# Minibinder design against a Planctomycetota Mur ligase C-terminal domain-containing protein

Target sequence: MIDNVEWYEDYAHHPTEIQYTLEGARELYPEAKIWALFQPHQATRFECFLDDFANSFANANEVLVLPIYSVREDEWAFPSDLRQQLVREIRRTNPSTRLIEFDAAIHDLPQWIRPGDVVVSLGAGNNDEIGKQIARTGVIV

Starting binder sequence: MSREELVEEAIERVRRFFREVLYRRERLRDDDDDDDDDDDYQGRKFTFSLNGVTIYVSEDANGNVTAEELQ

Computed backbone of the complex, before any changes:
Amino acid sequence: MIDNVEWYEDYAHHPTEIQYTLEGARELYPEAKIWALFQPHQATRFECFLDDFANSFANANEVLVLPIYSVREDEWAFPSDLRQQLVREIRRTNPSTRLIEFDAAIHDLPQWIRPGDVVVSLGAGNNDEIGKQIARTGVIV
Amino acid sequence: MSREELVEEAIERVRRFFREVLYRRERLRDDDDDDDDDDDYQGRKFTFSLNGVTIYVSEDANGNVTAEELQ
């Protein structure tokens, strides 16, 4: 159970948008631990910009990368390690970056964050369901 | 702090946060920033928890802010 945690949802999913959202968060919370919870979107598009993500998260302390939000009706597969490639790029400036599964974000993230932390959830897919689930069930008495 | 004060604080924080974000994005549009993947404005959302009270705040495309206490 977490208390006094601020959780923002932003639809940023391009490297520049992510960078500026996190810059804004750092300006408002200069000393807080900032968690970036990032859902990559439309894998074919971000595959072309992998190296641009290296600096996008510099203002966050922790970066957690969710599964790629992509609906593939024709079952055409992206490279199976595309998400790991993204994490490796982000680790160039945020070494603690790691993968997190959708259910693990709901279950485990409330146990990691501390009062005064800020969470910025980034993406245009269904990543906002995580914050909603935590808010409705995260008050553990 | 009363629940009414918590709601007002949550609304103020949402407005301040997204004002700062929008300010930065406006400055960068003049620098050939990308704008080709913007879906319609989906609103900004914020969950704030203090003293065991959770406030969910959302802002629509017209800037209208609503706040709801979650149980």

All structures and binding effects described here were predicted by computation rather than measured.

## 1. Candidate R24→V + G43→L + S49→F + L50→Q

Modeling suggested that, with R24→V + G43→L + S49→F + L50→Q, the binder gained affinity over the starting design, and this candidate became the incumbent. On the binder's first strand, F49 laid its ring against target V5 and A135, while Q50 only grazed target D3 and N4. Helical V24 kept contact with target Y20 but gave up a salt bridge to target E27, and loop residue L43 traded a backbone hydrogen bond to target Y11 for packing. The added nonpolar contact at F49 plausibly helped, though no substitution was tested alone.

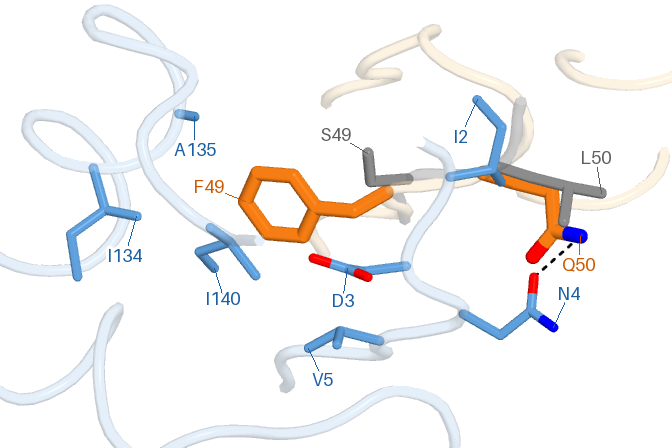
S49→F and L50→Q near target D3, N4, V5 and A135, with old side chains in gray, new ones in orange and target residues in blue. These views use one predicted model apiece and draw its polar contacts as dashes; the discussion ignores those that don't recur across predictions.

## 2. Candidate V24→R + L43→I + K45→S + F49→S

V24→R + L43→I + K45→S + F49→S was likely a setback for binding. R24 formed salt bridges with target E23 and E27, but I43 scarcely reached target Y11. On the first strand, S45 lacked the lysine's salt bridge to target D128, and S49 lost both packing and backbone pairing. The new charge pairs apparently could not offset these losses.

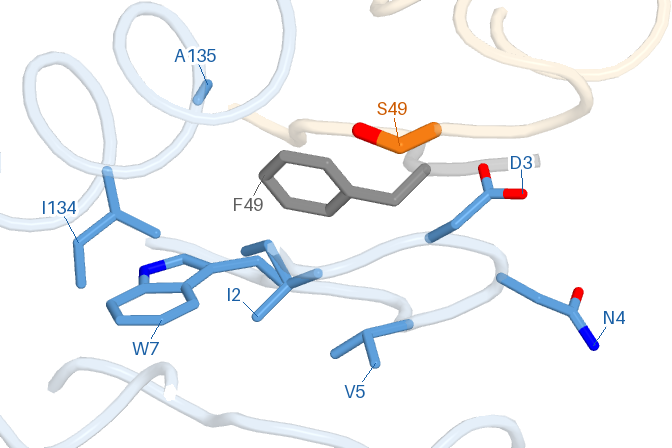
F49→S beside target N4, V5, W7 and A135.

## 3. Candidate R25→F

The predicted interface for R25→F was weaker than the incumbent's. From the binder's helix, R25 had made a salt bridge to target D10 and a hydrogen bond to target T21. Phenylalanine packed against target E17 and Y20 but could form neither bond, probably a poor trade in this partly polar patch.

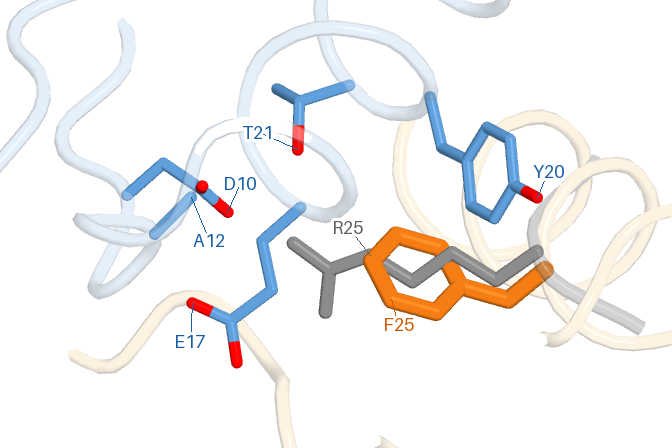
R25→F among target D10, E17, Y20 and T21.

## 4. Candidate R25→V

With R25→V, the binder was predicted to lose affinity. Valine contacted only target E17, and binder L28 also came away from target Y20. A new salt bridge between binder D36 and target R72 did not make up the difference. Both nonpolar replacements had now fallen short, suggesting that position 25 suited a long, polar side chain.

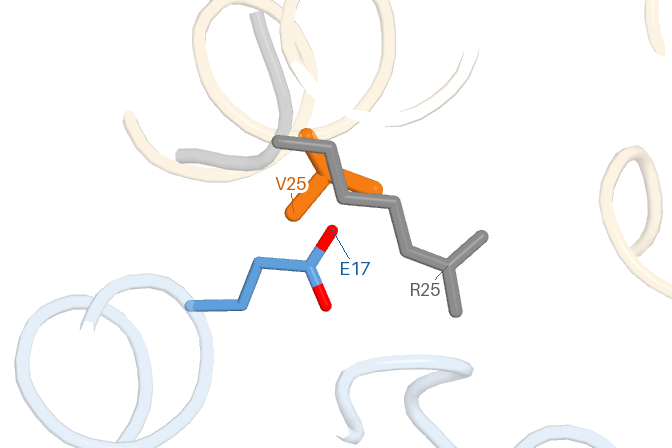
R25→V near target E17, with the old binder laid onto the new pose.

## 5. Candidate T47→I

T47→I was likely a large improvement in binding, and it was carried forward. This first-strand position kept its backbone hydrogen bonding with target W7 and added packing against W7 and target G131. Isoleucine is β-branched like threonine, so it suits a strand, and its larger, nonpolar side chain probably filled the space better.

Binder F49 also reached target W7, and binder R16 and R27 gained polar contacts with target Y29 and E23, respectively. Binder R25 lost its salt bridge to target D10, so that bond alone seemed unlikely to explain the arginine's value.

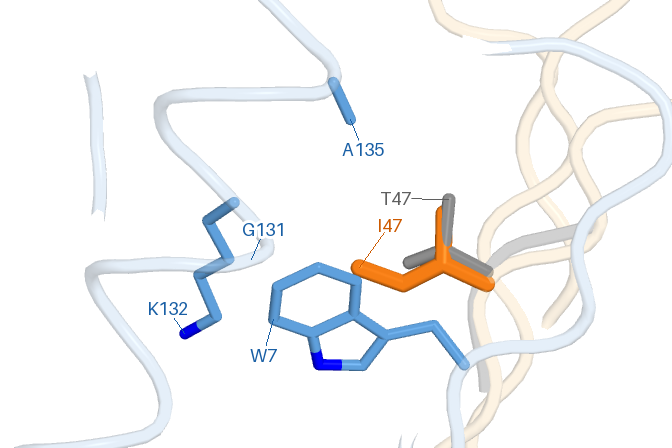
T47→I beside target W7, G131, K132 and A135.

## 6. Candidate R29→A

For R29→A, the modeled interface was poorer than that of the incumbent. Both side chains at this loop position merely brushed target Y20, so direct contacts did not explain the result. The effect may have been indirect, since binder L28 lost a backbone hydrogen bond to target Y20 and binder E20 stopped packing against target E27.

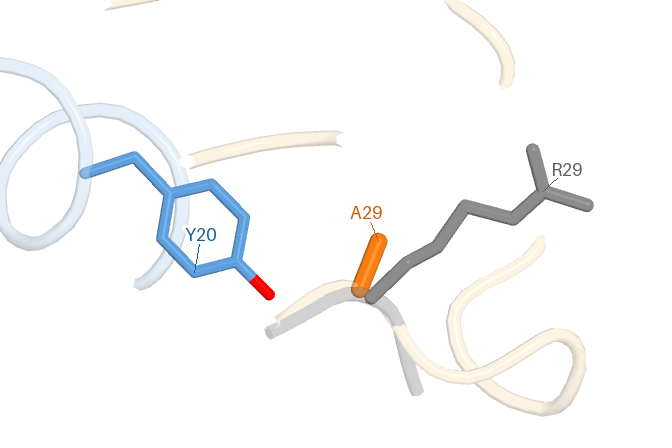
R29→A near target Y20.

## 7. Candidate V14→Y + L28→N + T54→Y + Q71→Y

Modeling suggested that the binder roughly retained its affinity with V14→Y + L28→N + T54→Y + Q71→Y, and the incumbent stayed. Helical Y14 and terminal Y71 hardly met the target. N28 still packed against target Y20, without the backbone hydrogen bond, while Y54 on the second strand contacted target G138 as well as A135. These positions seemed tolerant, although opposing effects could have canceled.

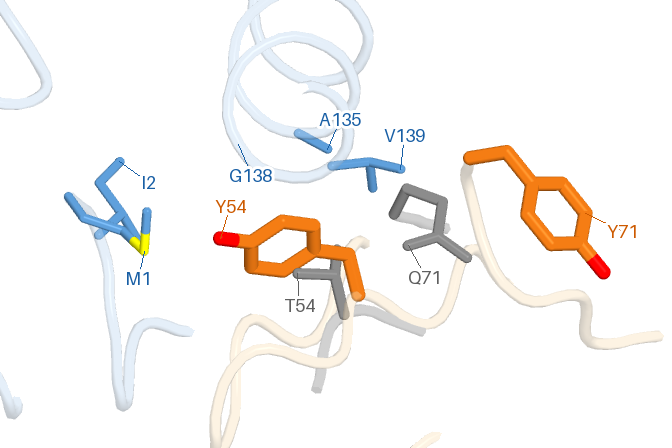
T54→Y and Q71→Y near target A135, G138 and V139.

## 8. Candidate K45→S

K45→S on its own was likely a major setback for binding. The lysine had paired its backbone with target E9, packed against that residue and formed a salt bridge with target D128. Serine kept none of this and instead contacted target Y8 as the binder shifted, with binder R44 taking over the backbone pairing. The long, positive side chain probably helped hold the strand in place, outweighing any repulsion from nearby target K132.

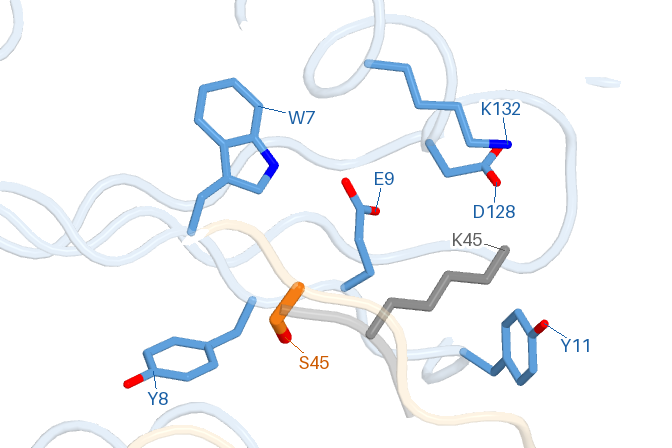
K45→S near target Y8, E9, D128 and K132.

## 9. Candidate V21→A + L28→F + R29→K + Y56→F

The interface computed for V21→A + L28→F + R29→K + Y56→F was far weaker than the incumbent's. In the helix, A21 was left with little of valine's contact with target T21, and F28 packed against target Y20 without the backbone hydrogen bond. K29 made no lasting contact, while second-strand F56 added target A135 to its contact with target K132. Looser helix packing may have contributed, as may binder F49's loss of target D3 and I134, but no single cause could be isolated.

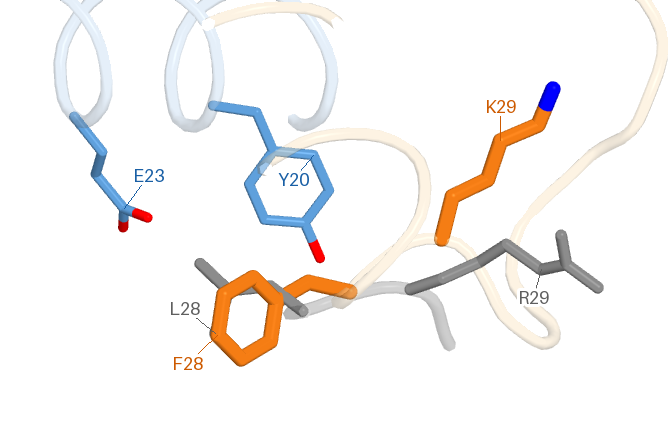
L28→F and R29→K near target Y20 and E23.

## 10. Candidate F17→I + Q42→K + F49→Y + L70→V

With F17→I + Q42→K + F49→Y + L70→V, modeling indicated a large loss of affinity, and the binder shifted position. F49 had nestled among target I2, V5, W7, I134 and A135, whereas Y49 only skimmed target D3 and N4 and lost its backbone pairing. A hydroxyl may be hard to bury in so nonpolar a pocket, though the other substitutions could share the blame. Helical I17 still packed against target Y8, A25 and L28, loop residue K42 loosened from target Y11, and V70 remained peripheral.

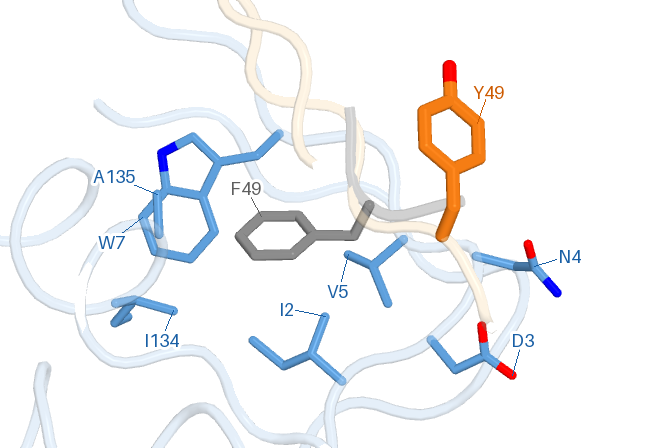
F49→Y near target I2, V5, W7, I134 and A135.

## 11. Candidate R13→K + F46→H + F49→E + Q50→M

R13→K + F46→H + F49→E + Q50→M was likely a severe setback for binding. The candidate could not be placed reliably on the target, so its contacts were unknown. The substitutions altered the helical arginine paired with target E6, the phenylalanine lying across target E6, W7 and Y8, and the glutamine bonded to target D3 and N4. They also put a negative charge where F49 had filled its nonpolar pocket, a plausible but unisolated cause.

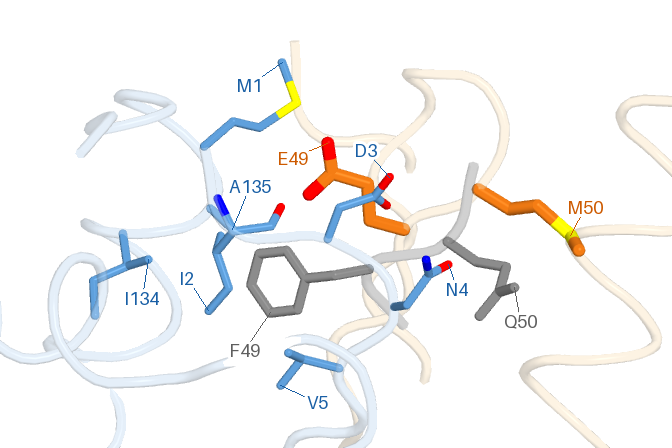
F49→E and Q50→M near target D3, N4, V5 and I134, with the candidate laid onto the earlier design's pose.

## 12. Candidate T54→S

The predicted interface for T54→S was better than the incumbent's, and the candidate took its place. Serine, one methyl group smaller, still packed against target A135 from the second strand. Binder L70 now reached that residue too, and binder K45 no longer sat close to the like-charged target K132. A subtle repositioning may have helped, but the contacts did not clearly explain the gain.

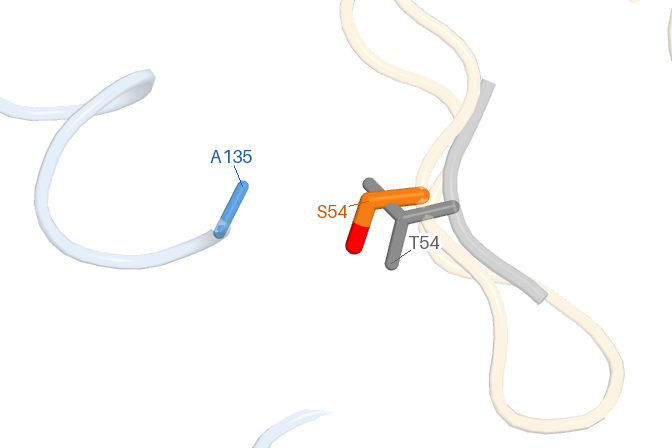
T54→S beside target A135.

## 13. Candidate Q42→K + K45→S + Q50→R + Q71→N

Modeling suggested that Q42→K + K45→S + Q50→R + Q71→N cost the binder affinity. S45 kept the backbone pairing with target E9 this time, but lost the salt bridge to target D128 and a hydrogen bond to target Y11. K42 loosened from target Y11, R50 bonded to target N4 instead of D3, and N71 stayed marginal. Every candidate with S45 had lost the D128 bridge and fared worse, supporting a role for that charge pair.

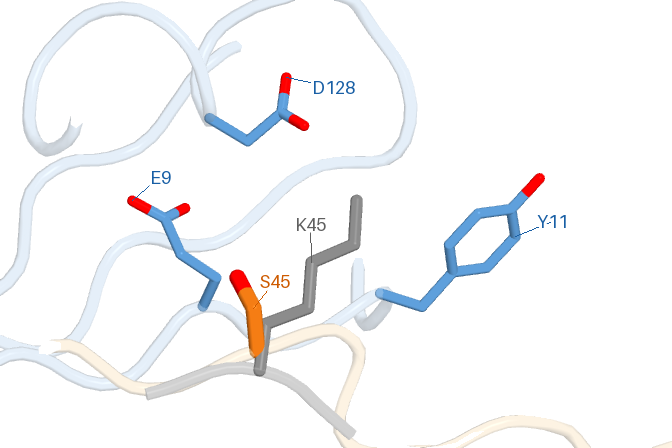
K45→S near target E9, Y11 and D128.

## 14. Candidate R44→K

R44→K was likely a wash for binding and was not kept. Neither side chain at this first-strand position made a persistent contact with the target. With the positive charge preserved as well, there was probably little to gain or lose.

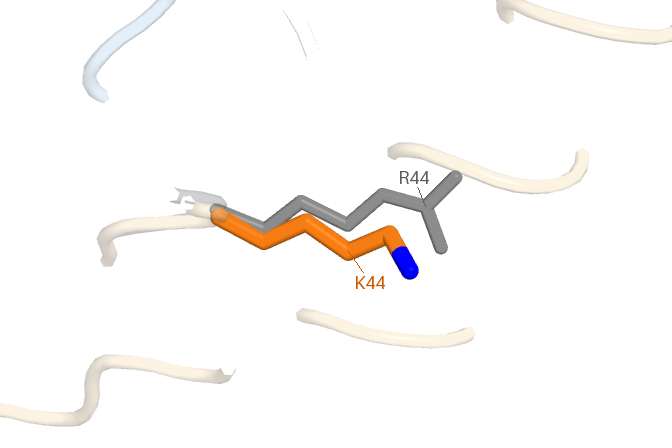
R44→K, with no target residue close enough to be drawn.

## 15. Candidate S54→E

The modeled interface for S54→E was much weaker than that of the incumbent. Glutamate still packed against target A135, but binder Q50 and G52 lost their backbone hydrogen bonds to target D3, and binder K45 again approached target K132. Since tyrosine had been tolerated here alongside other substitutions, charge seemed a likelier problem than size. A carboxylate next to this nonpolar surface may have unsettled the neighboring turn.

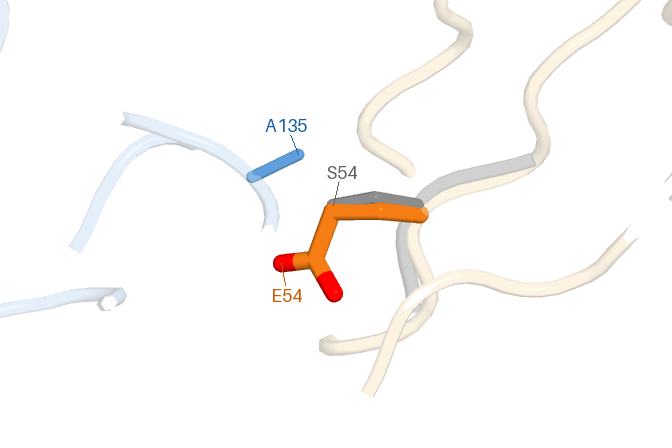
S54→E beside target A135.

## 16. Candidate F48→L + F49→R + T66→V + Q71→N

With F48→L + F49→R + T66→V + Q71→N, the binder was predicted to lose much of its affinity. L48 no longer packed against target E6. R49 hydrogen-bonded to the backbones of target I2 and A135 but gave up the ring's nonpolar packing, and the bonds from binder Q50 and G52 to target D3 disappeared. Third-strand V66 and terminal N71 had little or no contact, making the two lost phenylalanines the likelier causes.

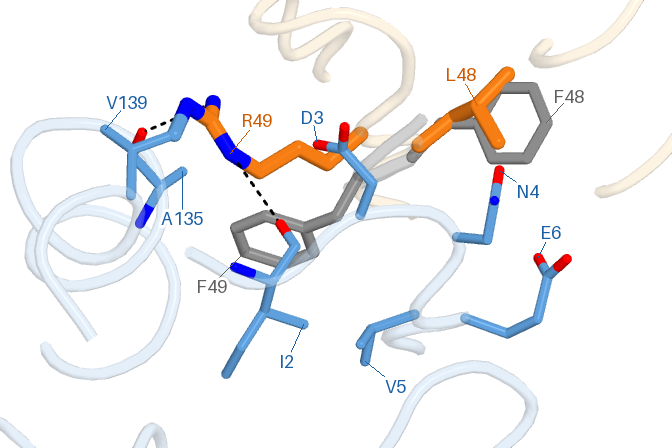
F48→L and F49→R near target I2, V5, E6 and A135.

## Final design

The best design overall was candidate 12, which carried R24→V + G43→L + T47→I + S49→F + L50→Q + T54→S. It was predicted to bind far better than the starting design, with a confidently modeled interface.

Final binder sequence: MSREELVEEAIERVRRFFREVLYVRERLRDDDDDDDDDDDYQLRKFIFFQNGVSIYVSEDANGNVTAEELQ

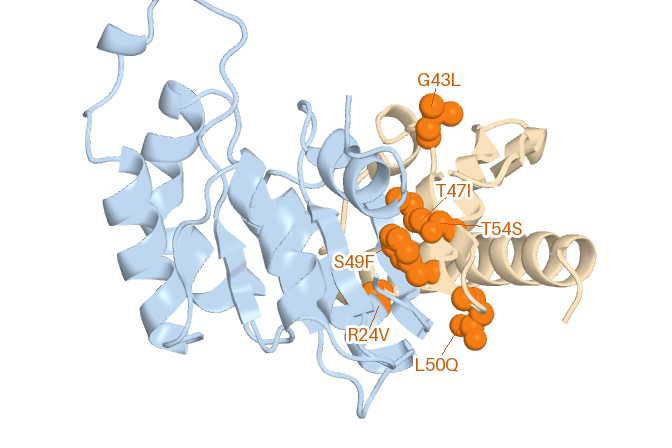
The whole final complex, with the target in pale blue, the binder in pale orange and side chains that differ from the start as orange spheres.

## What the predictions favored

The predictions favored a binder strand paired with the target's backbone from N4 to E9, followed by a turn bonded to target D3. Single substitutions supported a nonpolar, branched side chain at binder position 47, near target W7 and G131, and a long, positive one at 45, reaching target D128. They also supported serine at 54 against target A135, and arginine at 25 and 29, although the reasons were less clear.

Phenylalanine at binder position 49 appeared to suit the pocket formed by target I2, V5, W7, I134 and A135. Every candidate that replaced it fared worse, though always with other substitutions present. Binder F46 and F48 added aromatic packing along the target's strand. On the binder's helix, F17 and V21 supplied nonpolar contact around target Y8, T21, A25 and L28, V24 and L28 covered target Y20, and R13 paired with target E6.

The changes to avoid were a polar or charged residue at binder position 49, serine at 45, glutamate at 54, alanine at 29 and nonpolar replacements at 25. Extra salt bridges elsewhere did not rescue the predicted affinity of candidates that had lost their packing or pairing along the strand.